Substitutions in a nanobody designed against a Nocardia Doc family toxin

The target is a type II toxin-antitoxin system death-on-curing family toxin from Nocardia cyriacigeorgica.

Target sequence: MINSVVLGGSAEIRDAGLLAAAATRPDAVLAGQDAYPTIEEKAAAVLHSVVRTRPFVRGNKATGWIACRMMLRCQKKRPSLSTAEAYDLIDELVTVDMSVAELVAAMKITDG

Starting nanobody, numbered sequentially along the chain: EVQLVESGGGLVQAGGFLRLSCELRGSKLIFYAMAWFRQAPGKEREFVAGMDVNGNSEEFVKGRFTISRDNAKSTVYLQMSSLKPEDTAIYFCARGVVTGGWPSLSNYDYWGRGTQVTVSS

Predicted starting complex, target first:
């Protein structure tokens, strides 16, 4: 329900299949191994999917970012970016085909 | 579109210095690891220097080559000093993320066309 909070009302799902795919991507398995073994990679994978596949009618950027931060926070981690830097990172992700690995590094994730 | 544009190469005498520049266009420098590689004729491309998103750097030619960046100009530099004829090569700039060791070519998803550095004795 993060999207409903972002929009100040009801969630506006554009594609339920893409939403389900984004939610399950962190648990993807490749060759018998987790594709995203760390919480950093799992959170980045959700952010990447929501921003790039746009499962919501609107609020995809904010929803993706908040979901990513909440996943990290559950493991007492956070991106060490200012609000302006986070905005620039999301803009980069939209305009350039960033990999999940590049996204993890760019978030400068730290304990706390 | 993402482009890396190297400049600053040329002919220099041994013992001299050069500063190479690499401008990143169509992408924001602050979010990526940046690296310099070189390739002499008949040799494999080898890692020279790199800098990650946190500003941590690694220089394979220690004491002579220094990597730096200017985020405002979207530019990475390679300061080369005490040049030797064996430094003669085409120097390439690359953008990516370091997931293994710096020399792994799979780290880098964009490459420049290179700039020639020739050091005469």
């Amino acid at each position: 329900m993060i999207n409903s909070v972002v929009l100040g009302g009801s969630a506006e799902i554009r594609d339920a299949g893409l939403l389900a795919a984004a939610a399950t991507r962190p648990d993807a398995v490749l060759a018998g191994q987790d594709a995203y073994p760390t919480i950093e990679e799992k959170a980045a994978a959700v952010l990447h999917s929501v921003v790039r596949t746009r499962p919501f009618v609107r609020g995809n950027k904010a929803t993706g970012w908040i979901a990513c931060r909440m996943m990290l926070r559950c493991q007492k981690k956070r991106p060490s970016l200012s609000t302006a830097e986070a905005y620039d990172l999301i803009d980069e992700l939209v305009t350039v085909d960033m990999s999940v690995a590049e996204l993890v590094a760019a978030m400068k994730i730290t304990d706390g | 579109e993402v482009q890396l544009v190297e400049s600053g190469g040329g002919l220099v005498q041994a013992g001299g210095f050069l500063r190479l520049s690499c401008e990143l266009r169509g992408s924001k420098l602050i979010f990526y690891a940046m690296a310099w590689f070189r390739q002499a004729p008949g040799k494999e491309r080898e890692f020279v220097a790199g800098m990650d998103v946190n500003g941590n750097s690694e220089e394979f030619v220690k004491g002579r080559f220094t990597i730096s960046r200017d985020n405002a100009k979207s530019t990475v530099y390679l300061q080369m000093s005490s040049l030797k004829p064996e430094d003669t090569a085409i120097y390439f700039c690359a953008r990516g993320v370091v997931t293994g060791g710096w020399p792994s070519l799979s780290n880098y998803d964009y490459w420049g066309r290179g700039t020639q550095v020739t050091v005469s004795s």

None of these binders has been made or tested, and all structures and binding effects are predictions.

Round 1 is Y32S/R95P. In the starting design, which serves as the baseline, Y32 in CDR1 hydrogen bonds to target E92 and rests against target E92, M98 and E102. R95 in CDR3 forms a salt bridge with target E102. In the double mutant, predicted target binding is greatly diminished, and the baseline stays. The model cannot place the variant reliably. Serine lacks the ring and reach of tyrosine, while proline removes a positive charge and constrains the backbone, so either could be responsible.

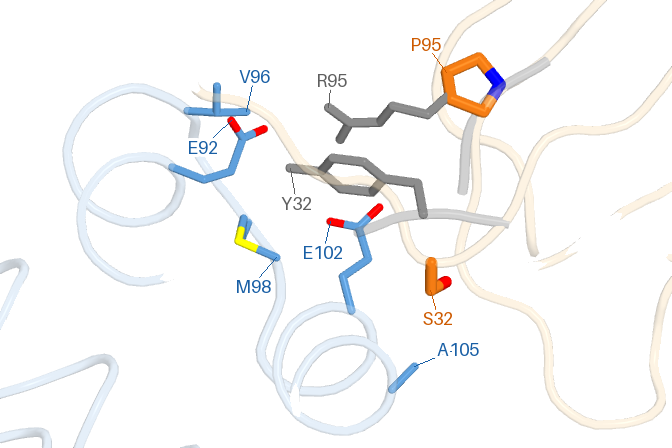
Y32S/R95P laid onto the baseline pose near target E92, M98 and E102, with old side chains in gray, new ones in orange and target residues in blue. Each close-up shows one of several predicted models, with close polar atoms joined by dashes; only those that persist from model to model count as bonds in the text.

Round 2 is S27E/V53S/R95I/V97M. S27 in CDR1 hydrogen bonds to target E92, and V53 in CDR2 leans on target K108. In CDR3, R95 pairs with target E102 and V97 packs against target A101 and E102. Assessed computationally, this binder underperforms the baseline by a wide margin and is dropped. No dependable binding mode emerges. The set puts a negative charge near one target glutamate and takes a positive charge from another, a plausible mismatch, although the individual effects cannot be separated.

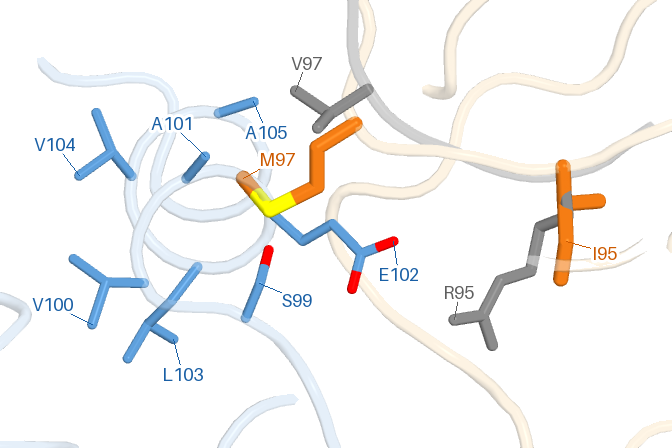
V97M and R95I laid onto the baseline pose, with target A101, E102 and A105.

Round 3 is S27K alone, replacing the CDR1 serine that hydrogen bonds to target E92. In silico, it should lower affinity for the target sharply, so the serine stays. The complex has no well-defined pose. Lysine might seem a natural partner for glutamate, but a complementary charge helps only if the side chain fits. This position may need something short.

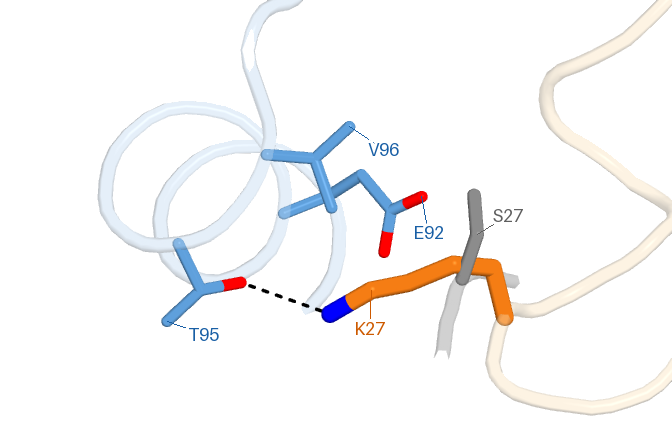
S27K beside target E92, T95 and V96.

Round 4 is F31Y/Y32F/G96S/D109H. F31 in CDR1 lies against target D88, L89, E92 and A106, and Y32 supplies its packing and its hydrogen bond to target E92. In CDR3, G96 grazes target E102, and D109 sits near that same glutamate, like charge against like. The predicted effect on binding is strongly negative, and the set is discarded. The variant's placement is uncertain. The aromatic swaps look conservative, but one adds a hydroxyl to a ring lying on partly nonpolar surface and the other removes a hydrogen-bonding hydroxyl. Either may matter, as may the CDR3 changes.

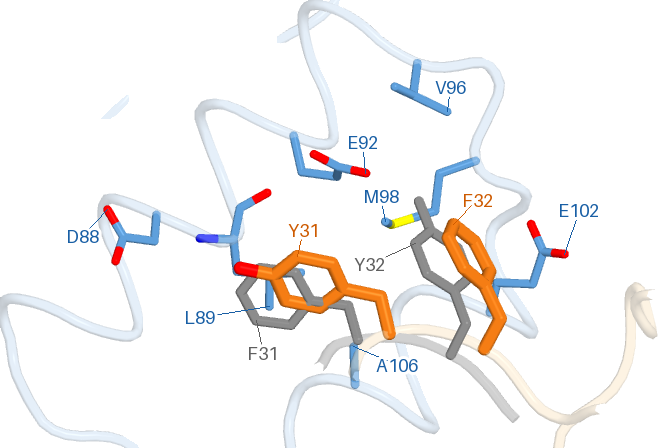
F31Y and Y32F among target D88, L89, E92, M98, E102 and A106.

Round 5 is P103S, at a CDR3 proline with no persistent target contact. Where this substitution is made, the binder's predicted affinity climbs, and the variant becomes the baseline. The serine makes no persistent contact either, so the contacts do not explain the gain. Releasing the proline's backbone constraint may let the loop settle more favorably.

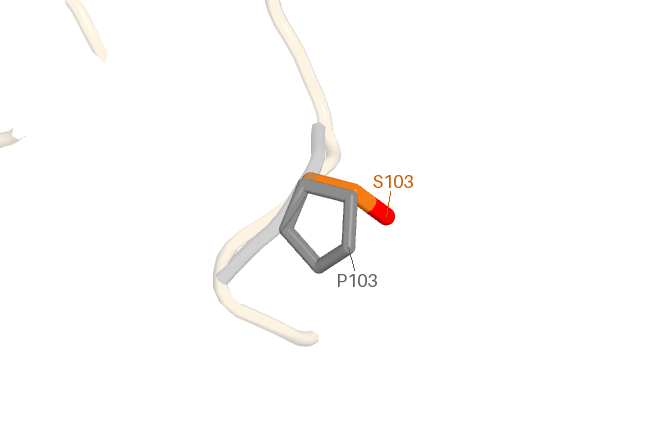
P103S, with no target residue close enough to be drawn.

Round 6 is G26Y, at a CDR1 glycine that only brushes target V96. In the mutant, predicted target binding is essentially preserved, and the baseline keeps its glycine. The tyrosine likewise only brushes target V96. This spot at the rim of the interface appears to have room for a large ring but little for it to grip.

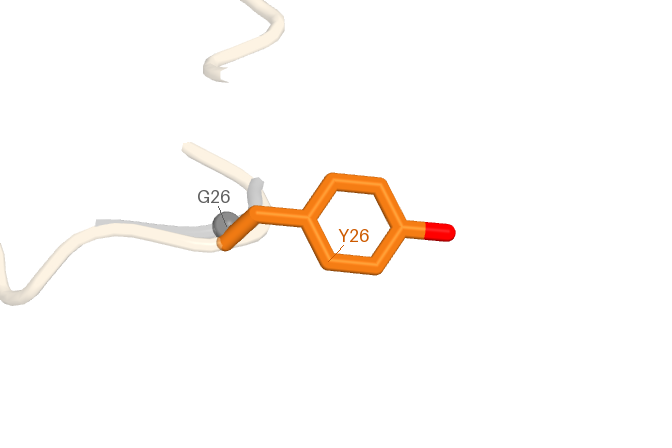
G26Y, with no target residue near enough to appear.

Round 7 is T99I/D109A, both in CDR3. T99 makes marginal contact with target A101, and D109 holds its negative charge close to target E102. Assessed in the model, this binder outperforms the baseline, and both substitutions are carried forward. I99 still hardly meets target A101, and A109 has no lasting contact, but the neighboring binder residue Y110 gains a hydrogen bond to target D97. Relief of charge repulsion and this new bond are the likely reasons, though neither substitution is tried alone.

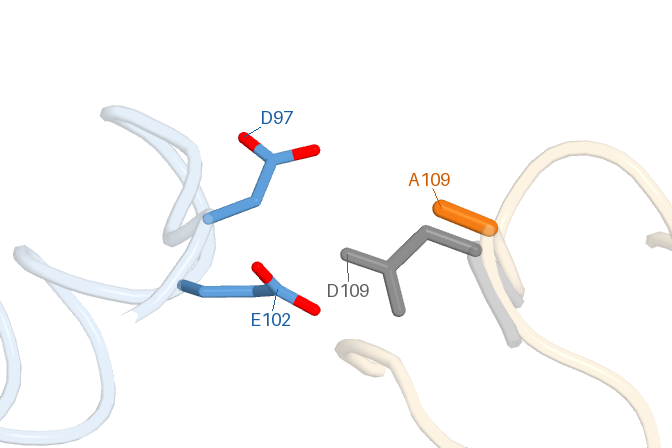
D109A with target D97 and E102.

Round 8 is F31N/R95S. In the current baseline, F31 covers target D88, L89, E92, M98 and A106. R95 forms its salt bridge with target E102 and also hydrogen bonds to the backbone of target D97. In silico, the pair should lower affinity considerably, and it is not kept. The model finds no convincing arrangement for the complex. Both replacements are small and polar, and probably neither can reproduce the broad ring contact or the long, charged reach it replaces.

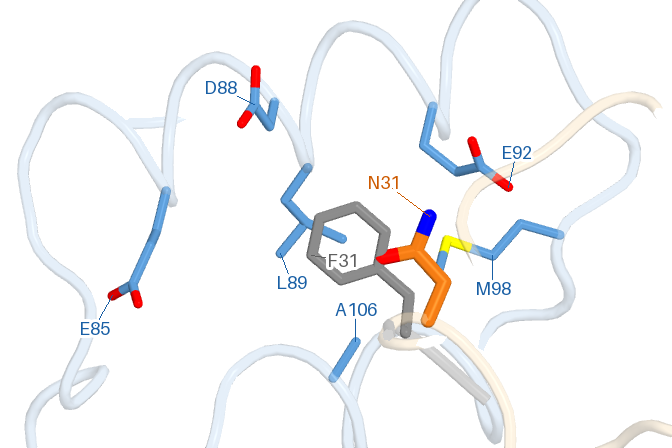
F31N laid onto the baseline pose among target D88, L89, E92, M98 and A106.

Round 9 is S27N/F31L/V53L/R95K. S27 hydrogen bonds to target E92, F31 covers the patch around target L89, V53 touches target K108, and R95 engages target E102 and the D97 backbone. The computed effect on binding is heavily negative, leaving the baseline unchanged. No trustworthy pose results. Each substitution keeps its broad chemical class, which suggests that shape matters too. Leucine has no flat aromatic face, and lysine cannot spread hydrogen bonds as arginine does, but the loss cannot be assigned to any one change.

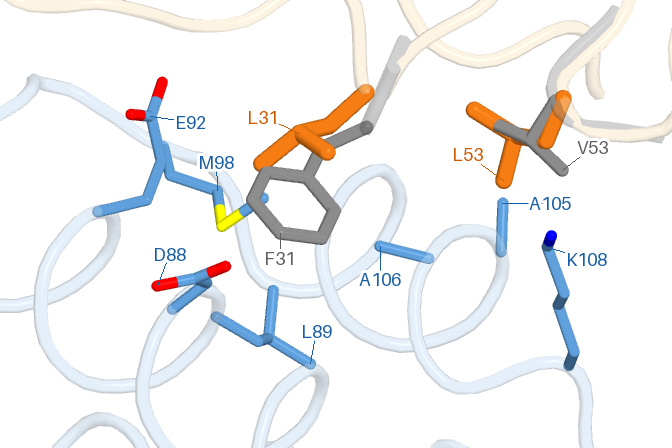
F31L and V53L laid onto the baseline pose, with target L89, E92, A105, A106 and K108.

Round 10 is S27R/K28H/V53N/G96Y. K28 in CDR1 forms a salt bridge with target D88, packs against target E92 and hydrogen bonds to it through the backbone. S27 also bonds to target E92, V53 rests on target K108, and G96 skims target E102. Where these substitutions are made, predicted affinity falls steeply, and they are set aside. The binding mode is unresolved. Histidine is shorter than lysine and mostly uncharged, so it would probably give up the salt bridge, while arginine and tyrosine add bulk where the baseline has very little.

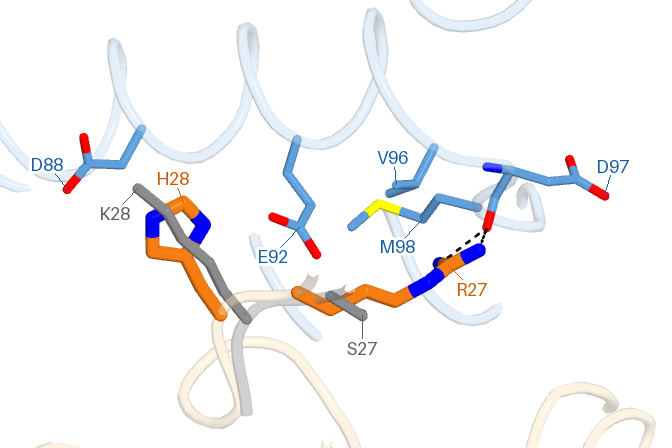
K28H and S27R near target D88, E92 and V96.

Round 11 is S27Y/F31I/G96R/V97L. The CDR1 residues S27 and F31 meet target E92 and the patch around target L89, respectively. In CDR3, G96 is just within reach of target E102, and V97 packs against target A101 and E102. In this mutant, modelled target binding is severely diminished, so the baseline stands. The variant cannot be positioned with confidence. Three side chains grow and the phenyl ring gives way to a branched chain, so crowding and lost packing are both possible causes.

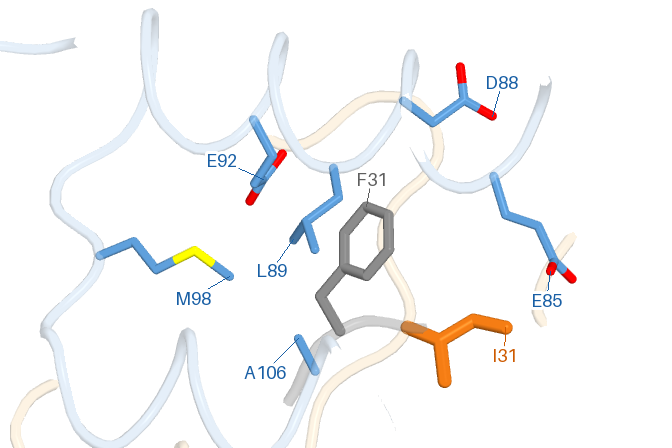
F31I laid onto the baseline pose among target D88, L89, E92, M98 and A106.

Round 12 is K28R/S57T/V97A/G101S. K28 pairs with target D88 and holds target E92 through packing and a backbone hydrogen bond, while V97 lies on target A101 and E102. S57 in CDR2 and G101 in CDR3 have no stable target contact. Assessed by prediction, the binder outperforms the baseline and replaces it, with all four substitutions retained. R28 forms salt bridges with target D91 and E92 in place of the one with D88, and keeps the backbone bond and packing. A97 maintains the valine's contacts with a smaller side chain, and T57 and S101 remain off the target. Arginine's broad guanidinium group suits neighboring carboxylates on a helix, making it an attractive explanation, but its contribution is not isolated.

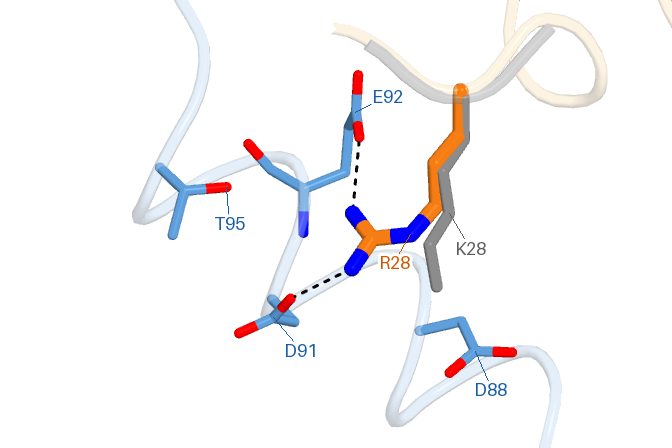
K28R with target D88, D91, E92 and T95.

Round 13 is F31G alone, at the ring that now packs against target D88, L89, E92 and A106. In silico, it should weaken affinity drastically, and the phenylalanine stays. No reliable complex is obtained. As a single change, this shows that the prediction depends on position 31. Glycine probably leaves the surface around target L89 and A106 uncovered, and it may also loosen CDR1.

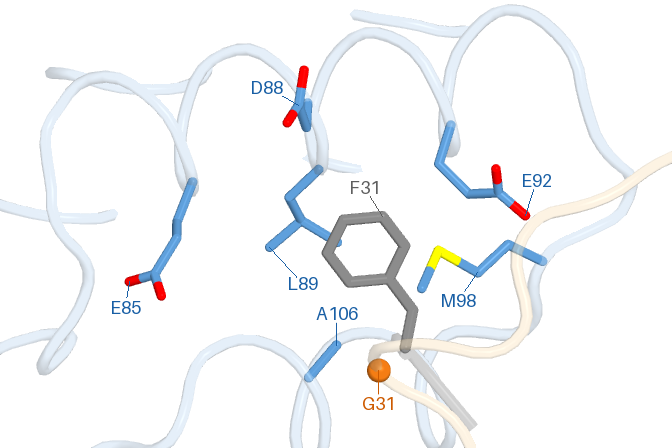
F31G laid onto the baseline pose among target D88, L89, E92 and A106.

Round 14 is R28F/F31M/A97L/Y110L. R28 bridges target D91 and E92, and F31 covers the patch around target L89. A97 sits against target A101 and E102, and Y110 both packs against and hydrogen bonds to target D97. The predicted effect on binding is markedly negative, and none of the set is adopted. The pose is again uncertain. These nonpolar side chains cannot supply the salt bridges or the tyrosine's hydrogen bond, and hydrophobic bulk seems a poor exchange on such an acidic surface. The changes at binder positions 31 and 97 may add to the loss.

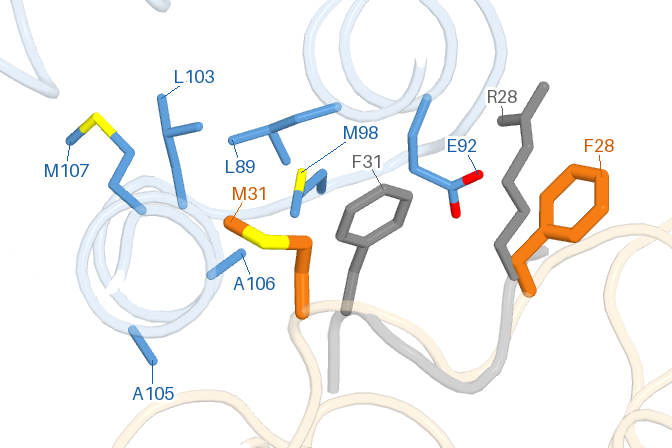
F31M and R28F laid onto the baseline pose, with target L89, E92, M98 and A106.

Round 15 is G96R alone, at the CDR3 glycine that grazes target E102. Where it is made, the binder's predicted affinity drops a long way, and glycine is retained. R96 still only grazes target E102 and forms no salt bridge. Binder A97 loses its packing against target A101 and E102, and Y110 loses its packing against target D97. In return, F31 reaches target M98 and A97 makes a backbone hydrogen bond to target S99, apparently too little to compensate. A side chain here seems to disturb how CDR3 lies, which would also fit the losses with the sets containing G96S and G96Y.

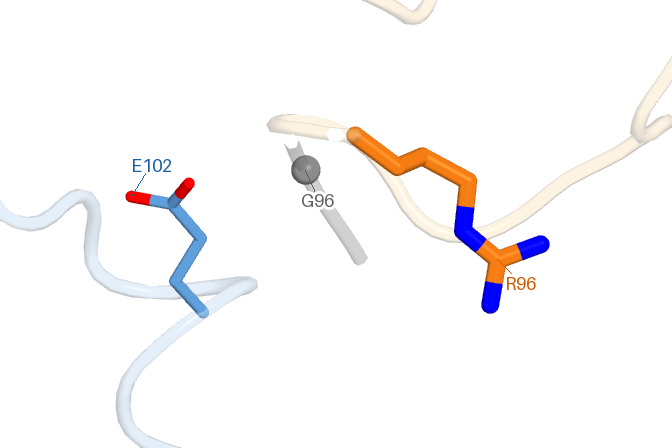
G96R beside target E102.

Round 16 is Y32D alone. The tyrosine hydrogen bonds to target E92 and packs against target E92, M98 and E102. In the mutant, expected target binding is much diminished, and the baseline holds. The model settles on no credible pose. Aspartate gives up the ring and its hydrogen-bond donor, and it would bring a negative charge between two target glutamates. Lost contacts and repulsion probably act together.

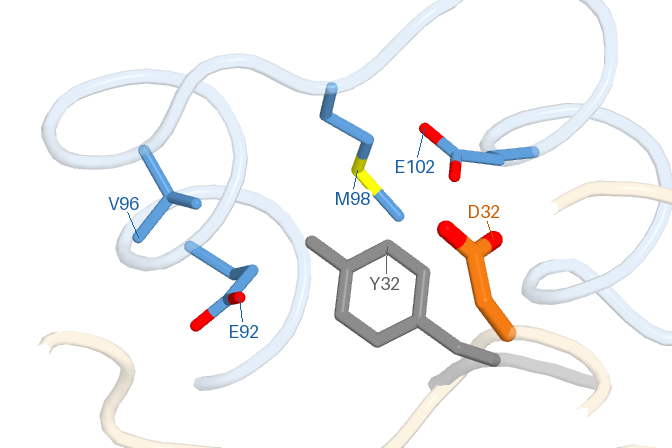
Y32D laid onto the baseline pose near target E92, M98 and E102.

Round 17 is Y32K/N54W. Y32 makes the same contacts with target E92, M98 and E102, and N54 in CDR2 has only glancing contact with target K108. Assessed computationally, this binder falls far short of the baseline and is not kept. The pose shifts, and K32 forms a salt bridge with target D97. W54 packs against target L81, E85, L89 and K108 and hydrogen bonds to the backbone of target A106, while binder V53 and I99 pick up target A106 and A105, respectively. However, R28 loses its salt bridge with target D91 and both its backbone bond and packing with target E92. The many new contacts seem not to repay the weakened CDR1 hold around target E92, though either substitution could drive the shift.

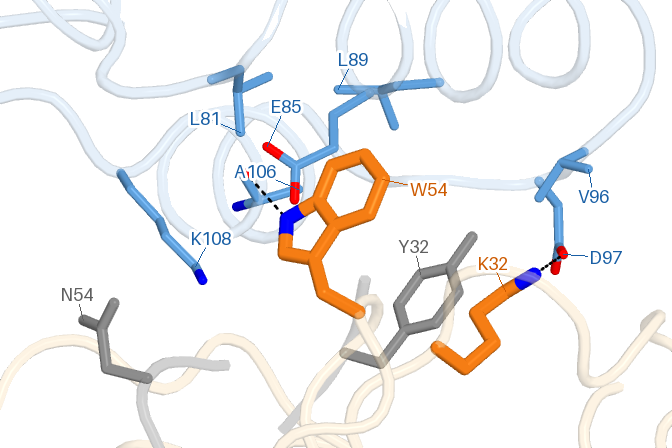
Y32K/N54W with target L81, E85, L89, D97, A106 and K108.

The best design overall is the baseline from round 12, carrying K28R/S57T/V97A/T99I/G101S/P103S/D109A. Its modelled interface is confident, and it is predicted to bind far better than the starting nanobody.

Final sequence: EVQLVESGGGLVQAGGFLRLSCELRGSRLIFYAMAWFRQAPGKEREFVAGMDVNGNTEEFVKGRFTISRDNAKSTVYLQMSSLKPEDTAIYFCARGAVIGSWSSLSNYAYWGRGTQVTVSS

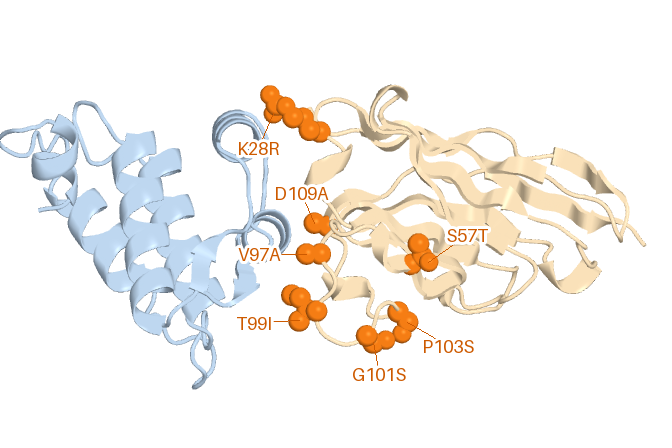
The whole final complex, with the target in pale blue, the binder in pale orange and side chains that differ from the start as orange spheres.

Against this target, the predictions favor a binder that meets the acidic residues D91, E92, D97 and E102 with well-placed positive charges and hydrogen-bond donors, and covers the nonpolar surface between them with aromatic rings. In CDR1, that means arginine at 28 for target D91 and E92, phenylalanine at 31 over target L89 and A106, and tyrosine at 32 for target E92, M98 and E102. In CDR3, it means arginine at 95 for target E102 and the D97 backbone, and tyrosine at 110 for target D97. The evidence for positions 31 and 32 includes single substitutions, whereas that for 28, 95 and 110 comes from contacts and combined changes.

Around these anchors, the predictions favor small side chains: serine at 27, which in the final design packs against target V96, glycine at 96, and alanine at 97 against target A101 and E102. Valine at 53 rests on target A105 and K108. Serine is preferred to proline at 103, even without a target contact, and the best design has an uncharged residue at 109. The things to avoid are negative charge near the target's glutamates, long side chains at binder positions 27 and 96 even when positively charged, replacement of the CDR1 aromatics, and extra contacts that come at the cost of the hold on target D91 and E92.